# Fitting a helical minibinder to a DUF4440 domain

This site on a DUF4440 domain-containing protein poses a problem of mixed chemistry. Nonpolar side chains on its helix and strands lie among charged ones, so a binder must cover greasy surface without stranding charges away from water. The candidate is a minibinder of 64 residues.

Target sequence: MGVKMSSGPSVAAADRDVTAVADVPRRMMEAWASNDASAFASLFAPDGTMVLPGDVFQKGVDGIREFMTKCYAGPYKGTSVFGVPIDVRFTGPDTAILITQGGVMAPGEHSVAPDKEIRATWVLGKRDGAWLVEAYHNSPVRLP

Starting binder: MISEIINLFIKVAKLVQKKKDKKDRKEYYKIWEKFLKISKNDDDDDDIKKIIKLLLKLLKKILK

Backbone model:
Amino acid sequence: MGVKMSSGPSVAAADRDVTAVADVPRRMMEAWASNDASAFASLFAPDGTMVLPGDVFQKGVDGIREFMTKCYAGPYKGTSVFGVPIDVRFTGPDTAILITQGGVMAPGEHSVAPDKEIRATWVLGKRDGAWLVEAYHNSPVRLP
Amino acid sequence: MISEIINLFIKVAKLVQKKKDKKDRKEYYKIWEKFLKISKNDDDDDDIKKIIKLLLKLLKKILK
């Protein structure tokens, strides 16, 4: 049996950790479906950051919660999100990078419109046995 | 083993995302949720084989 090279300098991960990391987008989808800003913010580490198009930079669970509360009362009211992992790798035993593709769906819509499609990078950290979002950043798939 | 199953999920997810078919996306996440339930309980190889079979069936449908 020959040595099988991994596809780059990634760290082997426990099966449970791979599953937990890959599940983070579903947890965000669940929180968003309820338009629950507190549930959304709880995905983040206490000092986690969220960067979105349109001059959005939020740091910390309280700031993220406050921002999402306003969003769910305004532009995101009644919306849902879709996102699936398209890449997962571990850069350390407690650190992972997750790439997703998806986007926000308008009320009553069941697919992401092509001009709303986004790709996101998630930097995930394991803290006290739980995988939390250290940094979230997304951008449109299509140029404006 | 789990990495291999996750890689299959990612491959199917890319095709589901490209097709943008609501039924395929809903089916994808149903299979994912079943997989999470099995992974938590450390169930036997027969349950894992069922997940793989469901993913391959969805993949075949998408490629039609």
């Amino acid at each position: 049996m020959g040595v099988k090279m991994s596809s780059g300098p990634s760290v082997a991960a426990a099966d449970r950790d791979v599953t937990a990391v890959a599940d983070v987008p579903r947890r965000m989808m669940e929180a968003w479906a309820s338009n629950d800003a507190s549930a959304f913010a709880s995905l983040f580490a206490p000092d986690g950051t969220m960067v979105l198009p349109g001059d959005v930079f939020q740091k910390g669970v309280d700031g993220i919660r406050e921002f999402m509360t306003k969003c769910y009362a305004g532009p995101y009211k009644g919306t849902s999100v879709f996102g699936v992992p398209i890449d997962v790798r571990f850069t350390g035993p407690d650190t992972a990078i997750l790439i997703t593709q998806g986007g926000v769906m308008a009320p009553g819509e069941h697919s992401v419109a092509p001009d709303k499609e986004i790709r996101a990078t998630w930097v995930l950290g394991k803290r006290d046995g739980a995988w939390l979002v250290e940094a979230y950043h997304n951008s449109p798939v299509r140029l404006p | 083993m789990i990495s291999e199953i996750i890689n299959l999920f990612i491959k199917v997810a890319k095709l589901v995302q490209k097709k943008k078919d609501k039924k395929d996306r809903k089916e994808y996440y149903k299979i994912w949720e079943k997989f999470l339930k099995i992974s938590k309980n450390d169930d036997d190889d027969d349950d894992i084989k069922k997940i793989i079979k469901l993913l391959l069936k969805l993949l075949k449908k998408i490629l039609k």

Every structure here is computed, and every effect comes from comparing predictions, with nothing measured. Each trial alters the best design so far, called the incumbent. Residues labelled "target" belong to the target, and all others to the binder.

## The first helix and the turn beyond it

Where does I2V stand relative to the starting design? The two are about level in predicted binding. I2, at the beginning of the first helix, rests against target D15. Valine is one carbon smaller, but the variant cannot be placed reliably, so the fate of that contact is unknown. The starting design remains the incumbent.

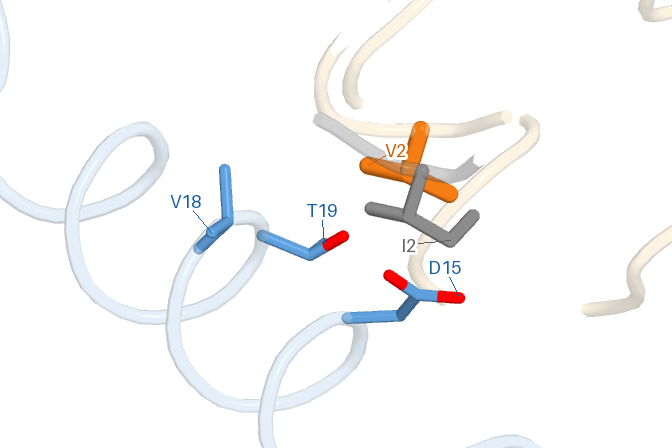
I2V near target D15, V18 and T19, with the old side chain gray, the new one orange and target residues blue. Throughout, dashed lines are the polar contacts of just the one model drawn; the description keeps to bonds found in a majority of the models.

Could I6Q cost the binder some of its grip? Yes, the predicted grip loosens. I6 lies against target V18, and a polar amide is plausibly a poorer partner for that hydrocarbon, although the variant's position is uncertain. Isoleucine stays.

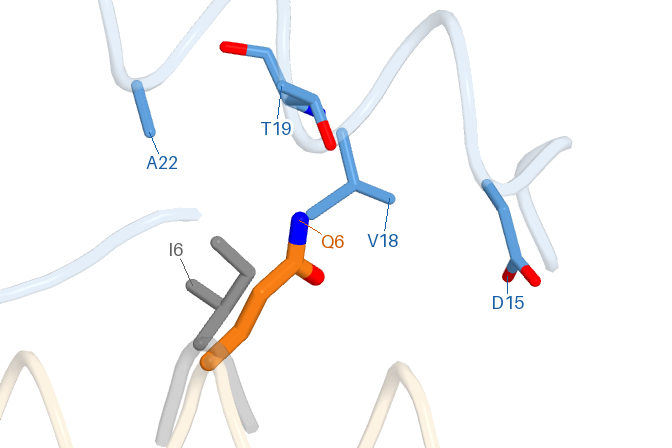
I6Q laid onto the earlier pose, beside target D15, V18, T19 and A22.

Does K22S improve or worsen binding? Neither: it looks neutral in the prediction. K22, early in the second helix, leans on target H110. Tolerance of a much shorter side chain suggests that this contact adds little, but no dependable pose confirms it. The incumbent is unchanged.

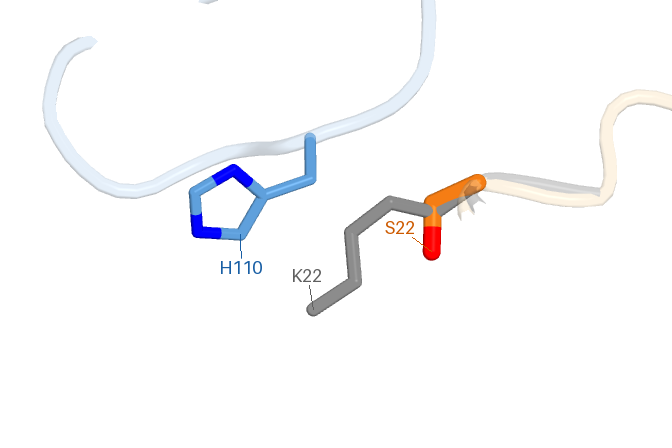
K22S laid onto the earlier pose, beside target H110.

How does a variant with I6F and Q17M compare with the incumbent? It is predicted to bind far better, and both substitutions are carried forward. Where I6 meets only target V18, the phenylalanine ring spans target V18 and A22 on the helix and target P85 and V88 on the strand.

At the other end of the first helix, M17 trades glutamine's contact with target F82 and hydrogen bond to target E117 for packing against target V84 and Q101. The S3 backbone also gains a hydrogen bond to target D15, and K40 a salt bridge to target D23. Broader nonpolar coverage probably helps, but neither substitution can claim the gain alone.

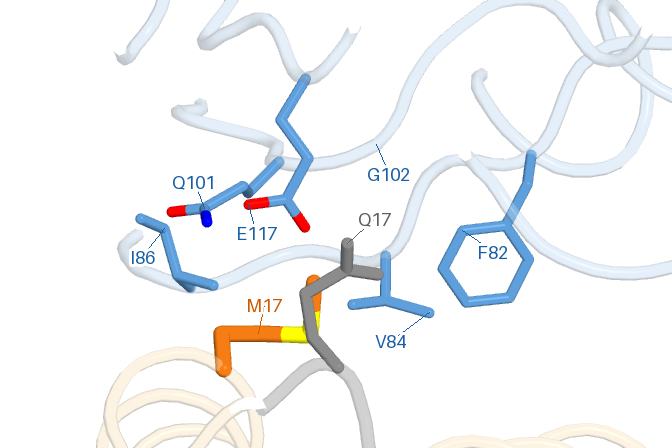
Q17M among target F82, V84, I86, Q101 and E117.

Could F6I, I10F, M17Q and I38V together loosen the binder's hold? Yes, the modelled hold is far weaker, and the set is dropped. F6I and M17Q undo the previous gain, which may be explanation enough. I10F also puts a ring where isoleucine fits against target P85, I86 and D87, while I38 in the second helix has no lasting target contact to lose. The new contacts are unresolved.

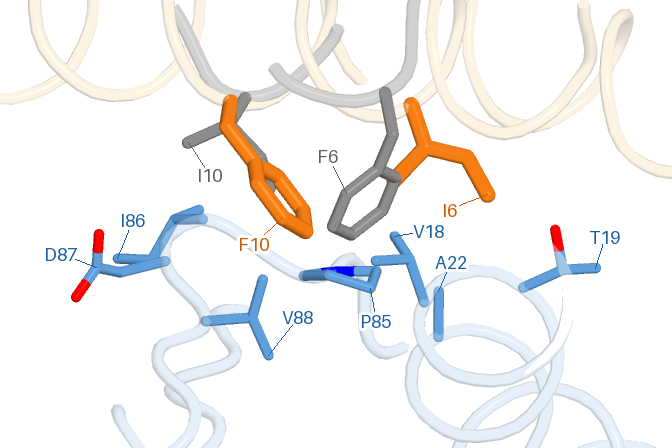
I10F and F6I with target V18, A22 and P85 through V88.

## Edges of the interface

Does S39L help or harm binding? It harms predicted binding, so serine stays. S39 in the second helix only grazes target T19, whereas leucine packs against it. The contacts do not explain the loss, but they show that added packing need not be an improvement.

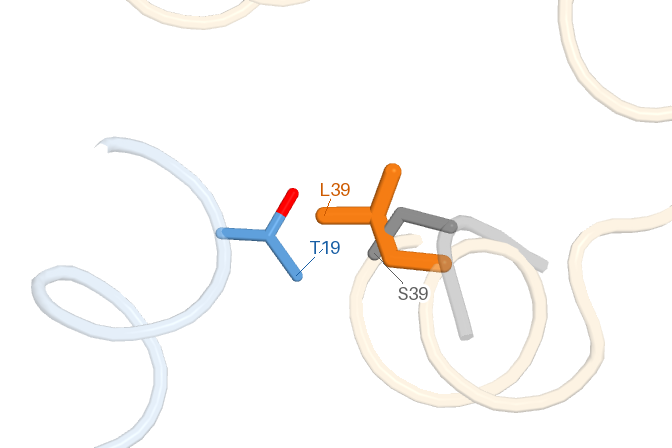
S39L beside target T19.

Where do S3V, F6Y, R25H and K26E leave the binder? Far behind the incumbent in predicted binding, so none is kept. Valine cannot make serine's side-chain hydrogen bond to target D15, and tyrosine brings a hydroxyl to the nonpolar surroundings of F6. In the second helix, histidine is unlikely to preserve the salt bridge from R25 to target E117, and K26E reverses a charge near target H110. Any of these could matter, and no trustworthy pose emerges.

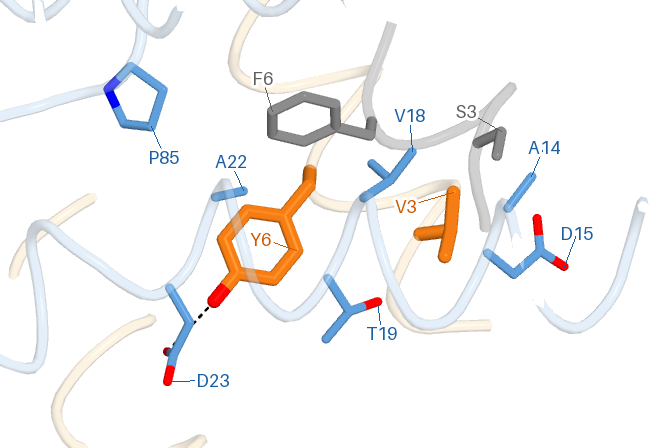
F6Y and S3V with target D15, V18, A22 and P85.

Might M17Q with K20F weaken the grip? Yes, the computed grip weakens greatly, and the pair is discarded. M17Q removes the methionine lying against target V84 and Q101. K20F removes a positive charge in the loop near target R142, which might ease repulsion, yet any such benefit is outweighed. The variant's placement is unclear, and the two effects cannot be separated.

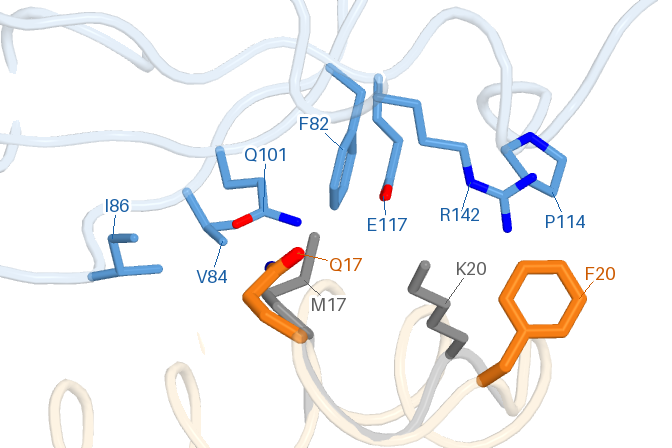
M17Q and K20F laid onto the earlier pose, near target V84, Q101, E117 and R142.

Is binding better or worse with M1N and S3V? It is predicted to be worse, and the incumbent stands. M1 only brushes target D15, and N1 makes no consistent contact. V3 gives up serine's hydrogen bonds to target D15 for a glancing touch on target V18. That poor exchange is a likely cause, though it is not tested alone.

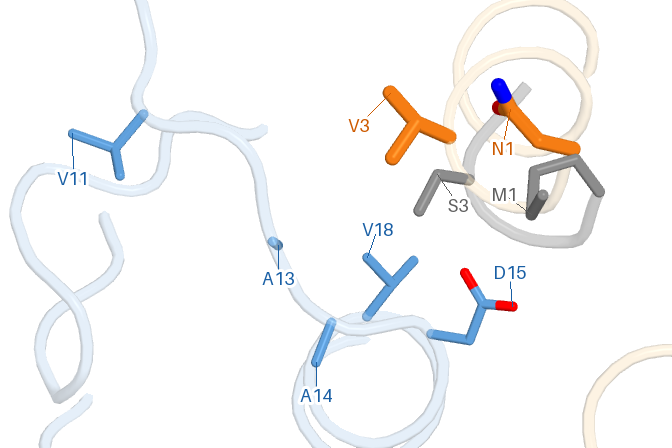
S3V and M1N near target A14, D15 and V18.

## The central face

Where does W32Y stand against the incumbent? Far ahead in predicted binding, and it becomes the new incumbent. W32 in the second helix sits against target A22 and P85. Tyrosine keeps the proline contact and forms a hydrogen bond to the backbone of target A22, so a slimmer ring tipped with a hydroxyl seems to suit this mixed surface.

Elsewhere, I10 reaches target V88 and S39 packs against and hydrogen-bonds to target T19, while S3 loses its hydrogen bonds to target D15. One substitution can thus reshape distant contacts.

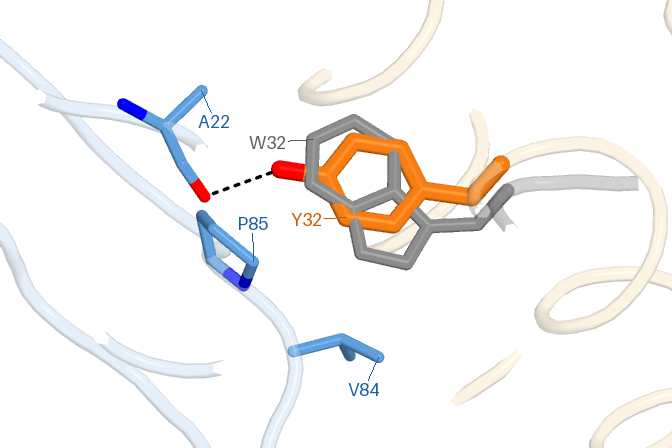
W32Y with target A22, V84 and P85.

Could Y32V cost the binder some grip? Yes, a great deal in the prediction, so tyrosine stays. Valine meets target V84 in a different binding pose, without the hydrogen bond to target A22 or the packing on target P85. A short, branched side chain apparently cannot replace tyrosine's reach and polar tip.

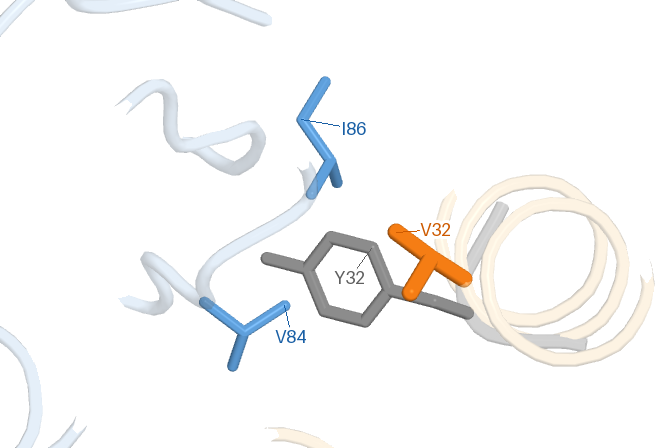
Y32V near target V84 and I86, with the old binder laid onto the new pose.

Do F6G, K20E, K26R and Y32M improve or worsen binding? They worsen predicted binding sharply, and all are dropped. Glycine reduces the broad packing of F6 to a faint contact with target V18. E20 sets a negative charge near target E117, and R26 loses lysine's contact with target H110. M32 lies against target V84 and P85 but cannot donate tyrosine's hydrogen bond. The pose shifts, with I2 moving from target D15 to target V88 and F90, and no single cause can be isolated.

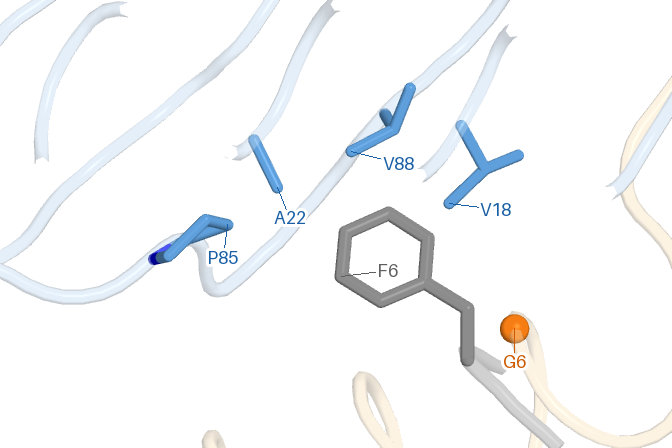
F6G with target V18, A22, P85 and V88.

How does Y28A rank against the incumbent? It comes out ahead in modelled binding and is adopted. Y28 in the second helix presses on target V84, which alanine scarcely reaches. However, Y32 gains a hydrogen bond to the backbone of target R26, and M17 gains contact with target I86 and bonds through its own backbone to target Q101. I10 and K14 lose packing on target V88 and I86, respectively. Removing the bulky ring may let its neighbours settle more favorably.

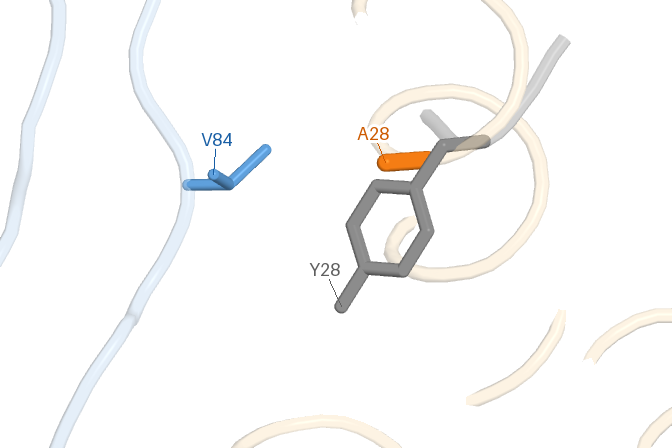
Y28A beside target V84.

Could Y32I with F35M loosen the hold? Yes, the predicted hold becomes far weaker, and neither is kept. Isoleucine lacks both the ring that lies against target R26 and P85 and the hydroxyl that bonds to the target backbone. F35 only skims target A22, so losing Y32 is the likelier cause, in line with Y32V. No reliable pose is available to check this.

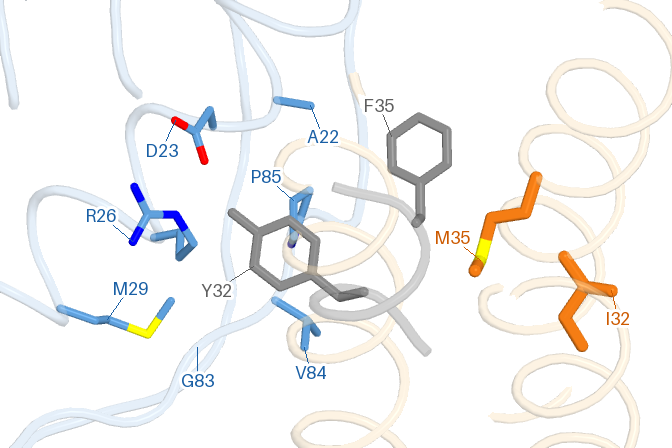
Y32I and F35M laid onto the earlier pose, near target A22, R26, V84 and P85.

## Around the central face

What do S3Y, K14M, K26T and F35L do to binding? They make it far worse in the prediction, and the incumbent stays. S3 lies lightly on target D15 and V18, K14 on target I86 and F35 on target A22, while K26 packs against target H110. Crowding by Y3 or loss of the K26 contact could contribute, but with the variant's position uncertain, the cause remains open.

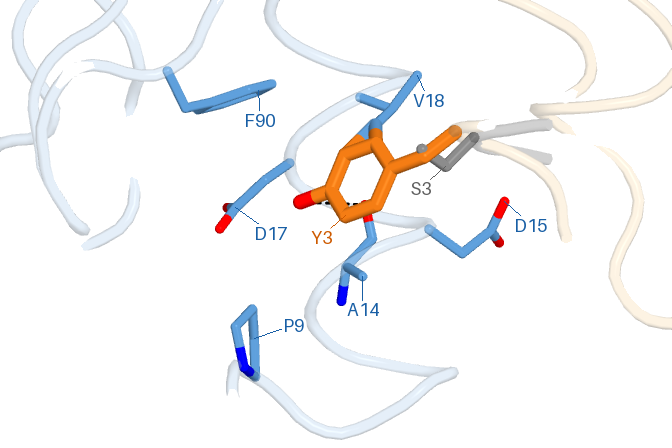
S3Y near target D15, V18 and F90.

Where does the combination of I2V, S3L, I10T and Y29L stand? Ahead of the incumbent in predicted binding, so all four are carried forward. V2 touches target V18 as well as target D15, and L3 packs against target V18 and F90. T10 preserves isoleucine's contacts with target P85, I86 and D87, and L29 preserves tyrosine's with target M29, F82 and V84.

F6 now reaches target L98, K14 returns to target I86, and K20 forms a salt bridge with target E117, while M17 loses its recently gained contacts. Extra nonpolar packing at the start of the first helix is a plausible reason, but the credit belongs to the set.

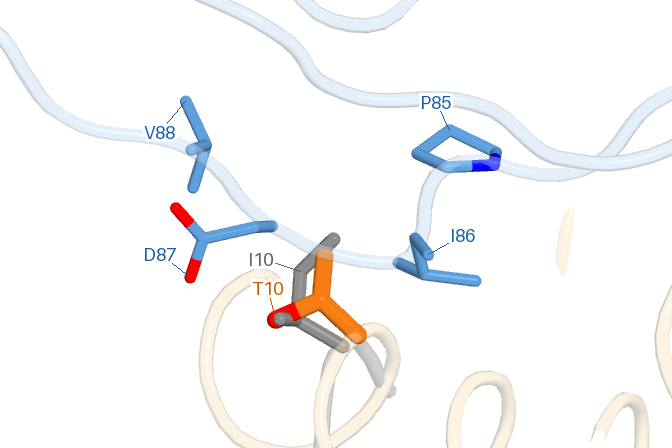
I10T against target P85, I86, D87 and V88.

Could S39T cost the binder any grip? No, the predicted grip stays about the same. Both side chains pack against target T19 and hydrogen-bond to it, so the added methyl group seems to offer little. Serine is retained.

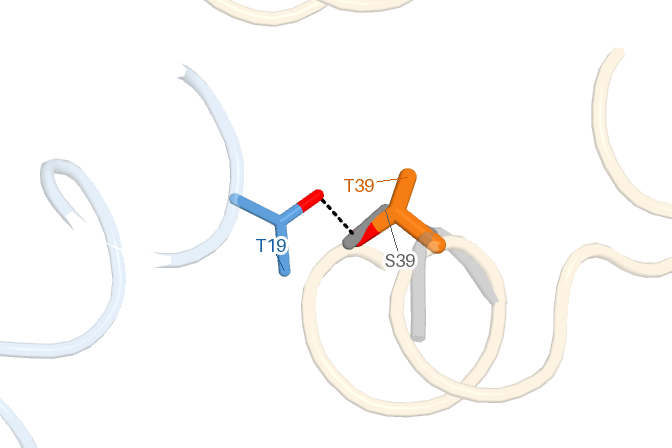
S39T beside target T19.

## What this surface favors

The best design carries I2V, S3L, I6F, I10T, Q17M, Y28A, Y29L and W32Y. It is predicted to bind far better than the start, with a confidently modelled interface.

Final binder: MVLEIFNLFTKVAKLVMKKKDKKDRKEALKIYEKFLKISKNDDDDDDIKKIIKLLLKLLKKILK

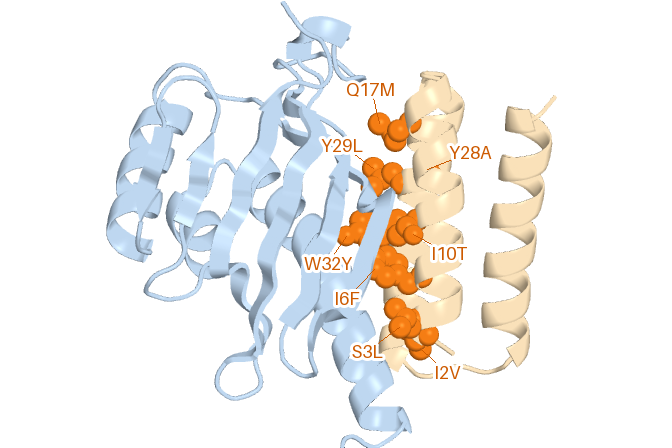
The final complex, with the target pale blue, the binder pale orange and side chains that differ from the start as orange spheres.

The predictions favor an aromatic anchor on each contacting helix. The clearest case is tyrosine at position 32, which packs on target P85 and hydrogen-bonds to the backbone of the target helix. Phenylalanine at position 6 bridges the target's helix and strands, and methionine at 17 covers target F82, V84 and Q101, though these two are tested only in combinations.

Around them, the favored design has leucines at 3 and 29 on nonpolar patches, threonine at 10 along the strand, a small residue at 28 and a small hydroxyl-bearing one at 39. Positive side chains at 20 and 25 pair with target E117, and another at 40 with target D23.

The predictions argue against glutamine at 6, valine at 32 and leucine at 39, and every combination that gives up F6, M17 or Y32 fares far worse. They favor preserving that core and adding bulk only where it suits the neighbouring contacts.